# Editing a nanobody against ribosomal protein uS15

The target is small ribosomal subunit protein uS15, from Bacteria candidate phyla.

Target sequence: MLSKRKKDNLIKKYAQKKGDTGSPEVQAAILTAEIDELAKHLKNHRKDFSSRNGLLAKVVKRRKLLAYLANEDMERYNKITDDLKIKKMAFDGPKTSLKSDSQLDSGVDEDDMDDEDSMEEDK

Starting nanobody, numbered sequentially along the chain: QVKLEESGGGLVQAGGSLRLSCAASGSISNFFNVGWFRQAPGKEREFVADIIIVLDSAYYADSVKGRFTIYRDNYKNTVYLQMNSLKPEDTAVYYCNAMALRKPAEYWGQGTQVTVSS

Backbone model:
Amino acid sequence: MLSKRKKDNLIKKYAQKKGDTGSPEVQAAILTAEIDELAKHLKNHRKDFSSRNGLLAKVVKRRKLLAYLANEDMERYNKITDDLKIKKMAFDGPKTSLKSDSQLDSGVDEDDMDDEDSMEEDK
Amino acid sequence: QVKLEESGGGLVQAGGSLRLSCAASGSISNFFNVGWFRQAPGKEREFVADIIIVLDSAYYADSVKGRFTIYRDNYKNTVYLQMNSLKPEDTAVYYCNAMALRKPAEYWGQGTQVTVSS
Repeated sequence: MLSKRKKDNLIKKYAQKKGDTGSPEVQAAILTAEIDELAKHLKNHRKDFSSRNGLLAKVVKRRKLLAYLANEDMERYNKITDDLKIKKMAFDGPKTSLKSDSQLDSGVDEDDMDDEDSMEEDK
Repeated sequence: QVKLEESGGGLVQAGGSLRLSCAASGSISNFFNVGWFRQAPGKEREFVADIIIVLDSAYYADSVKGRFTIYRDNYKNTVYLQMNSLKPEDTAVYYCNAMALRKPAEYWGQGTQVTVSS
């Protein structure tokens, strides 16, 4: 996980106003740093499926935050995705279409984050 | 069934370049990552580079950083490893590797020999 110092630095860098600790930009920056640490961890622990699932969950959470931001302020969305070097999402219609196109674009959505694969159900 | 087909290995002089290809039988978006490992005789298989698909981010072992570049072509469902400034210590069998996105499944190619002569 991120150190308190690194987390505080990200908050300062991406705050939208004084005291901002929770804007989509700050949350996305923190999630992005956490995703990078998990990705580095997984290089030496390729079968740590708990960490893989954690990374995927953080990617989904970041996508939801950025989708919210895009709906509220596309300029802020474009700036933060450029700053963090995040691939921009496709917005082909209603704001909620992220679930309908997630499998082909990023390979992750809420359905992919279900525990079904980890449970190995005998249906 | 998932198949990974490697190509591009061979013999090259030190300082030269090669490009390895790994063609997947299905969409690479169904993988968590696609990448390359290598194994020299008598040594453990070691990580070289990969792309975590959901992040579209490349990662490299320190020994190859700056010399090797991994990238993908979604339309061809192919991942490439461009190897520049090759050294004799890069001599190994190079394996394409992919992890499934949603399950603990791992796939390996058959390997392609890269030999770097001095």

Every structure and binding outcome here is a computational prediction, not a measurement.

## S29→V, D50→Q and Y59→M

Do S29→V, D50→Q and Y59→M together strengthen or weaken the complex? Neither, by prediction, so the starting nanobody remains the template, the best design so far. In CDR2, M59 keeps the tyrosine's packing against the target's A39 and K43 and adds K40, while Q50, previously without a steady partner, grazes K43. In CDR1, V29 only brushes the target's Q103, as serine does.

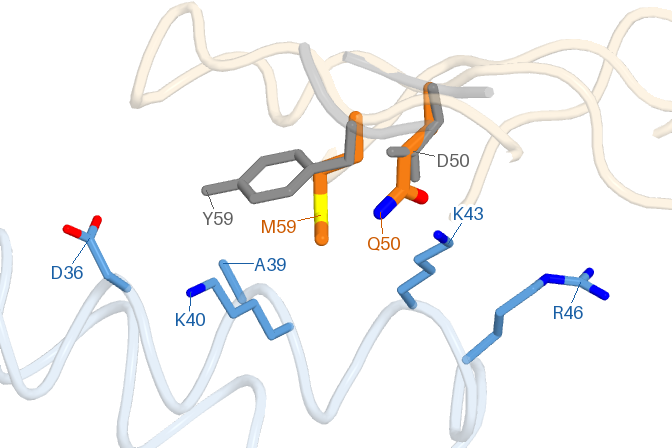
Y59→M and D50→Q beside the target's A39, K40 and K43, with old side chains gray, new ones orange and target residues blue. In every panel, a dashed line is a polar contact in that particular model; only those that persist from model to model count as bonds in the text.

## E106→D

Judge the E106→D design: does binding drop? No, it is predicted to hold steady, and E106 stays. The shorter acid loses this CDR3 position's salt bridge to the target's R46. The pose shifts, however, and the binder's D50 pairs with R46, which may compensate.

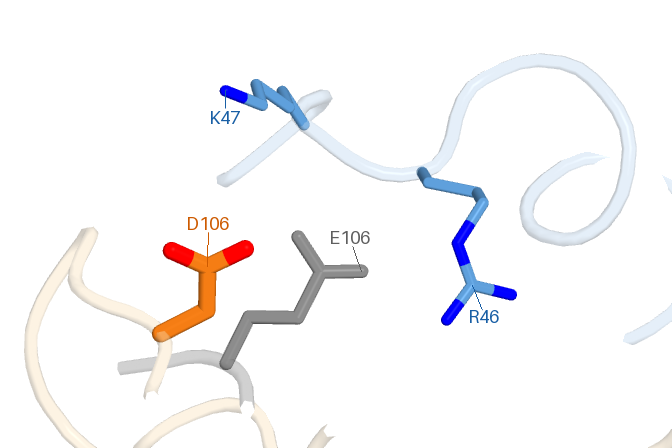
E106→D with the target's R46 and K47.

## S29→F, L101→H and R102→S

Does the design with S29→F, L101→H and R102→S gain or lose affinity? It loses predicted affinity and is set aside. In CDR3, S102 gives up the arginine's salt bridge to the target's D112, while H101 still packs against the target's L56, though with a more polar side chain. F29 gains packing on the target's L104. No single edit can be blamed.

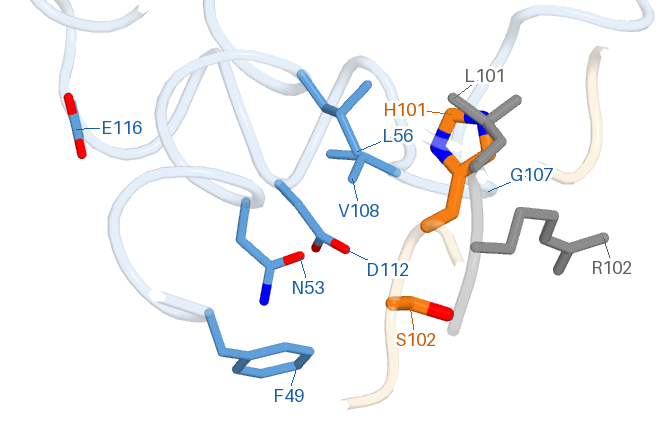
R102→S and L101→H with the target's F49, N53, L56 and D112.

## N97→R

Does N97→R strengthen or weaken the complex? It weakens it sharply in the prediction, and N97 stays. This CDR3 asparagine hydrogen-bonds to the target's R46. With arginine, no reliable pose emerges, so the explanation is only an inference: a long, positive side chain probably crowds and repels R46.

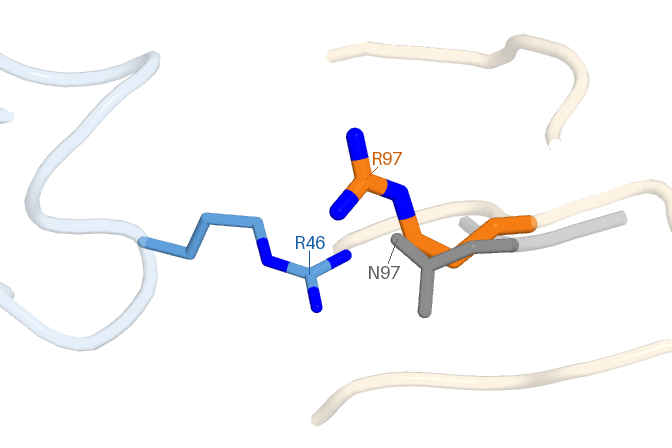
N97→R with the target's R46.

## E106→Q

Does binding drop with E106→Q? No, computed binding holds about level, and the template is unchanged. Neutral glutamine loses the salt bridge to the target's R46 and merely skims K47. Again the binder's D50 pairs with R46, suggesting that another acid can stand in for E106.

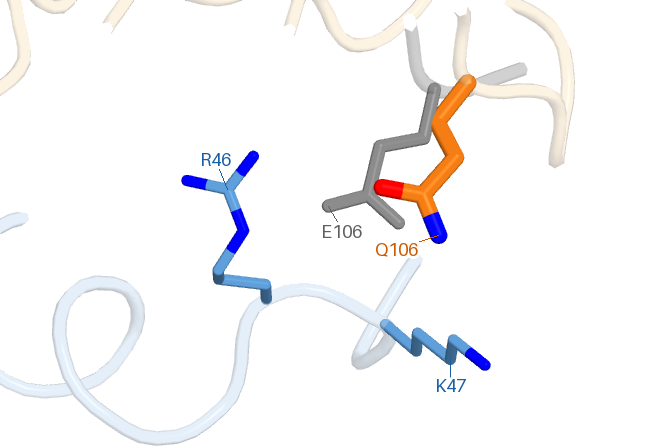
E106→Q with the target's R46 and K47.

## N33→D

Does the N33→D design gain or lose affinity? It gains predicted affinity and becomes the template. In CDR1, asparagine hardly reaches the target's R46, whereas aspartate, nearly the same shape but negative, forms a salt bridge with it. The binder's D50 also pairs with R46, and its R102 hydrogen-bonds to the backbone of the target's L104. Adding a complementary charge without adding bulk likely explains the gain.

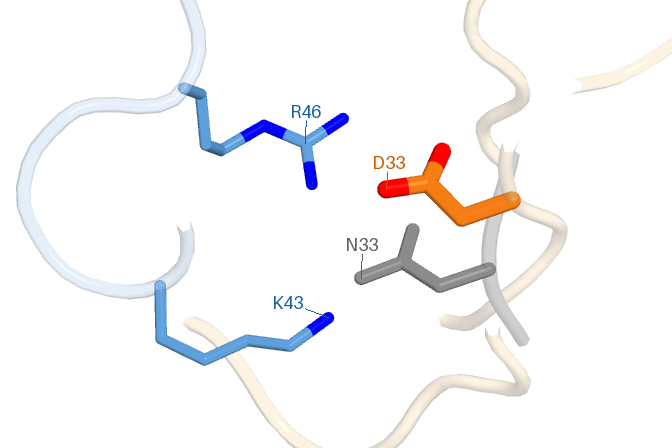
N33→D with the target's K43 and R46.

## V54→F, K103→F and P104→A

Do V54→F, K103→F and P104→A strengthen or weaken the complex? They greatly weaken the modelled complex and are dropped. In CDR3, F103 keeps its backbone hydrogen bond to the target's R52 but loses the lysine's salt bridges to D112 and D115. A104 still packs on the target's F49, without proline's rigidity. In CDR2, F54 keeps the target's L104 but trades hydrophobic V59 for charged D101. Any of these could contribute.

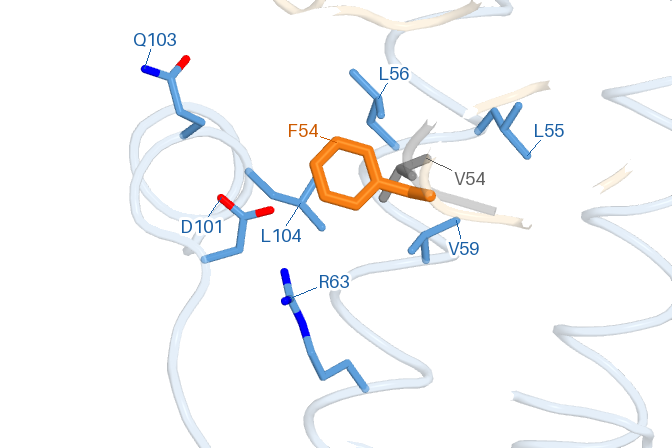
V54→F with the target's V59, D101 and L104.

## A100→S

Judge A100→S: does binding drop? Yes, predicted binding drops, so A100 stays. Both residues hydrogen-bond through their CDR3 backbone to the target's R52. With serine the pose shifts, adding contacts with the target's K43 but breaking the bond from the binder's R102 to the backbone of the target's L104. The hydroxyl may unsettle the loop, though the contacts give no clear cause.

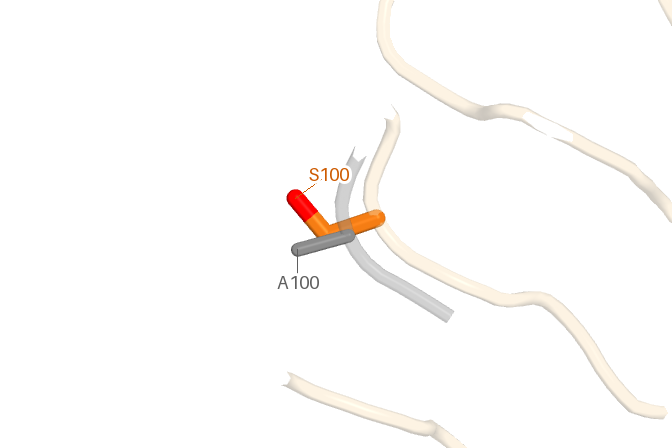
A100→S, with no target residue near enough to draw.

## I52→V

Is affinity gained or lost with I52→V? The prediction is a gain, and this design becomes the template. Valine, one carbon smaller, gives up this CDR2 position's packing on the target's A39 and only grazes K43. Around it, the binder's F47 and D50 pack against K43, D50 leaving R46, and Y59 hydrogen-bonds to the target's D36. Trimming the side chain may let its neighbours settle better against this helix.

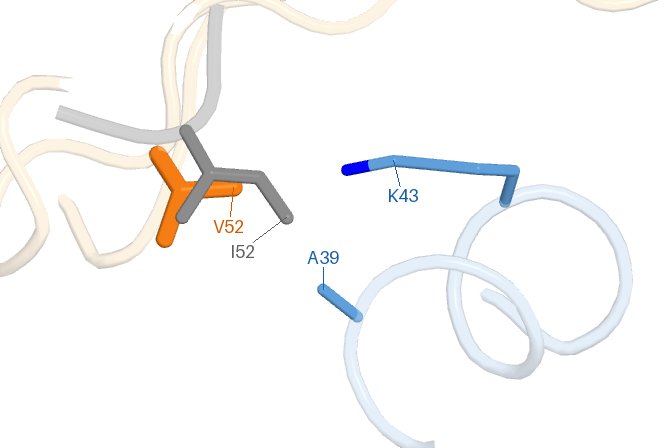
I52→V with the target's A39 and K43.

## D50→F

Does D50→F strengthen or weaken the complex? The predicted complex is much weaker, and D50 stays. Phenylalanine still packs against the target's K43 but cannot keep the aspartate's salt bridge. The pose shifts, the binder's Y59 loses the target's D36 and K40, and its M99 no longer packs on R52. Glutamine was tolerated here in an earlier combination, so the ring's bulk may matter as well as the lost charge.

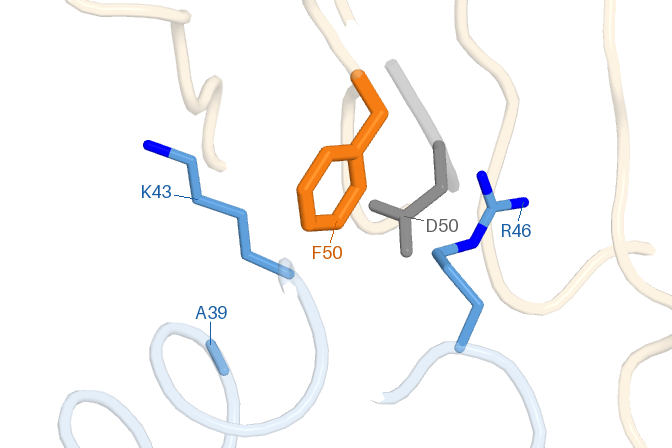
D50→F with the target's A39, K43 and R46.

## S29→F

Does binding drop with S29→F alone? Yes, computed binding falls steeply, and the edit is discarded. Neither side chain contacts the target steadily, yet the pose shifts and the binder's nearby F32 loses its packing on the target's L42, R52 and L55. The large ring probably disturbs how CDR1 presents F32. It may also have hurt the earlier combination containing it, although that used another template.

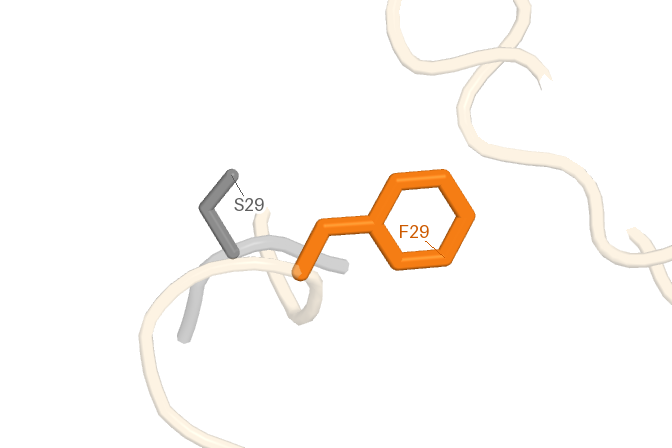
S29→F, with the old binder laid onto the new pose and no target residue near enough to draw.

## S29→N

Does the S29→N design gain or lose affinity? Neither; predicted affinity is about the same, and S29 stays. Asparagine also has no steady partner. The binder's V54 loses the target's L104, and its L101 loses a backbone bond to R52, at no evident cost. With valine also tolerated in combination, position 29 seems to accept modest side chains.

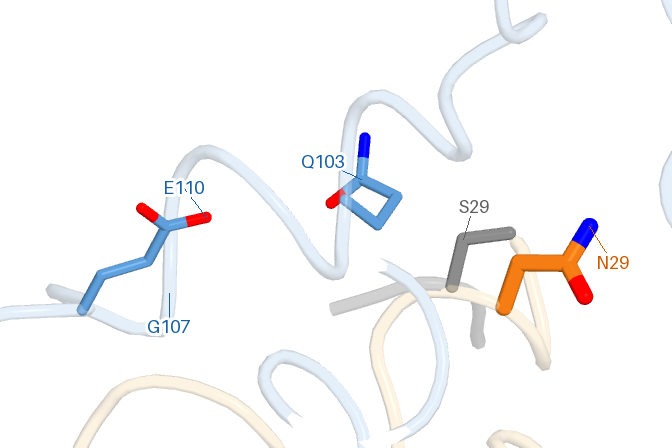
S29→N with the target's Q103, G107 and E110.

## A105→L

Does A105→L strengthen or weaken the complex? It does neither in the model, and is not kept. Like alanine, leucine at this CDR3 position only brushes the target's F49, so its extra hydrophobic surface apparently finds little to cover. A new backbone hydrogen bond from the binder's R102 to the target's R52 brings no clear benefit.

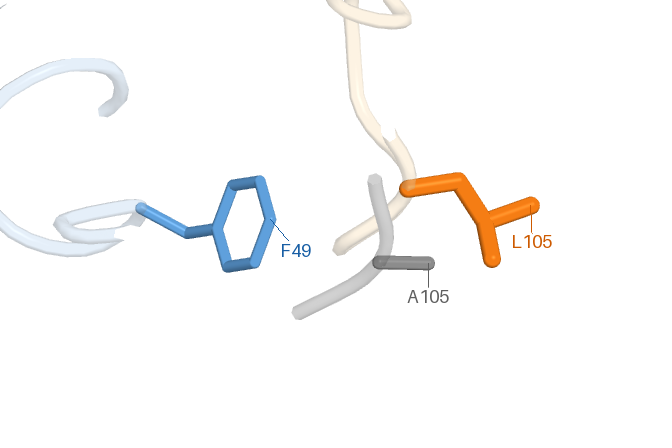
A105→L with the target's F49.

## F32→M

Judge F32→M: does binding drop? Yes, the predicted drop is large, and F32 stays. This CDR1 ring packs against the target's L42, R52, L55 and L56, a largely hydrophobic helical patch. Methionine keeps the others but loses L42. A slender, flexible chain probably fills the space less well than a broad, rigid ring.

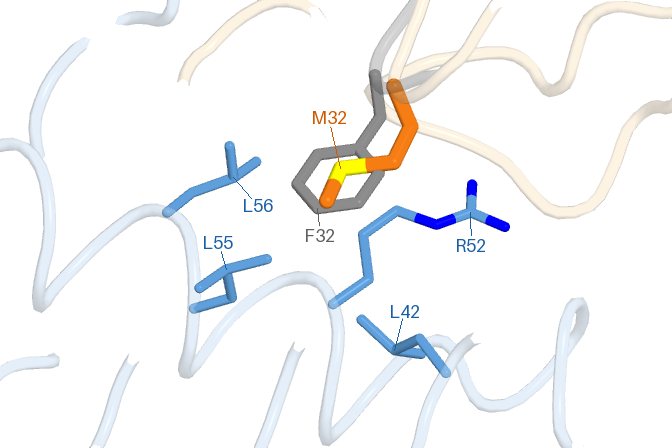
F32→M with the target's L42, R52, L55 and L56.

## N30→R, D56→G and R102→I

Do N30→R, D56→G and R102→I bring a gain or a loss of affinity? Neither is predicted, and the template stands, although the pose shifts. Position 30 in CDR1 has no steady partner before or after, and G56 in CDR2 loses only a faint touch on the target's K87. I102 exchanges a hydrogen bond to the target's S106 for a backbone bond to R52. Arginine at 102 appears replaceable, at least in this combination.

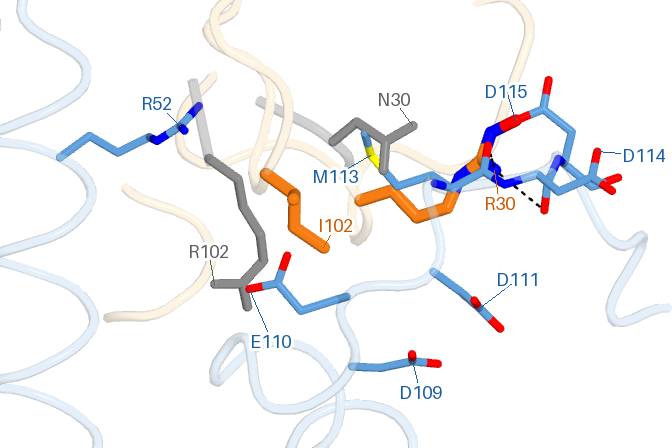
R102→I and N30→R with the target's R52 and acidic residues including D109, E110 and D111.

## S27→N

Does S27→N strengthen or weaken the complex? Neither; the computed outcome is about the same, and S27 stays. This CDR1 position makes no steady target contact with either residue, so exchanging small polar side chains presumably has little to alter.

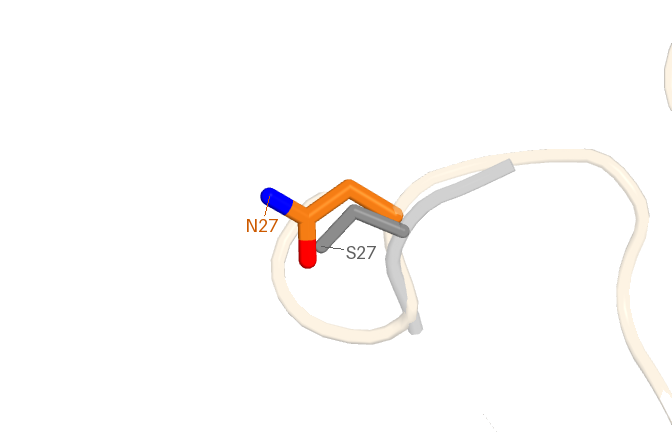
S27→N, with the old binder laid onto the new pose and no target residue near enough to draw.

## A58→E, A105→K and E106→D

Judge the design with A58→E, A105→K and E106→D: does binding drop? No, predicted binding climbs, and all three edits are kept. Where alanine only brushed the target's F49, K105 forms a salt bridge with E116 in the acidic tail. The pose shifts, and D106 pairs with the target's K47, whereas glutamate paired with R46. Position 58 in CDR2 has no steady contact either way. The new charge pairs are a plausible cause, but no edit earns sole credit, and E106→D alone made little difference to the starting design.

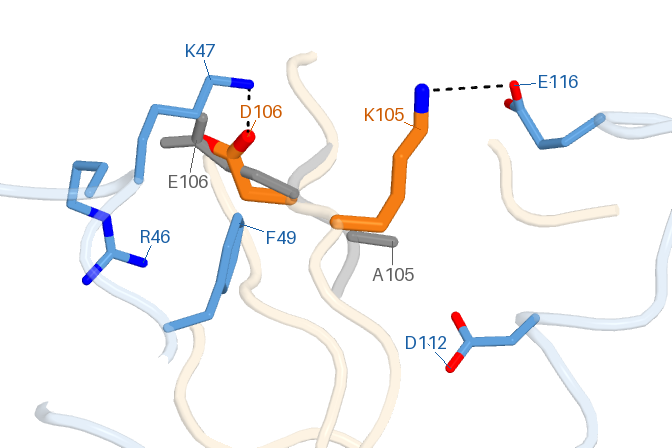
E106→D and A105→K with the target's R46, K47, F49 and E116, the old binder laid onto the new pose.

## What this target wants from a binder

The best design carries N33→D, I52→V, A58→E, A105→K and E106→D. It is predicted to bind far better than the start, with a confidently modelled interface.

Its sequence: QVKLEESGGGLVQAGGSLRLSCAASGSISNFFDVGWFRQAPGKEREFVADIVIVLDSEYYADSVKGRFTIYRDNYKNTVYLQMNSLKPEDTAVYYCNAMALRKPKDYWGQGTQVTVSS

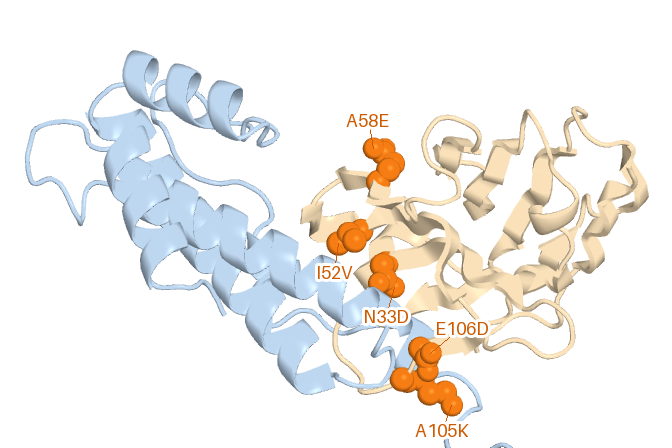
The whole final complex, with the target pale blue, the binder pale orange and side chains that differ from the start as orange spheres.

The predictions favor an aromatic ring at binder position 32, packed against the target's L42, R52, L55 and L56. For the target's basic patch they favor short acids: D33 facing R46, D50 facing K43 and, less certainly, D106 facing K47. The binder's N97 adds a hydrogen bond to R46, and its framework residues F37 and F47 pack against K43. Valine is preferred to isoleucine at 52, with Y59 lying along the target's D36 to K43 stretch.

In CDR3, the modelled backbone from A100 to K103 hydrogen-bonds to the target's R52, while M99 and P104 cover F49. Lysines at 103 and 105 suit the acidic tail, though neither was tested alone.

The predictions argue against arginine at binder position 97, phenylalanine at 29 or 50, methionine at 32 and serine at 100. They favor matching charges to the target while keeping side chains compact wherever bulk could dislodge a neighbour.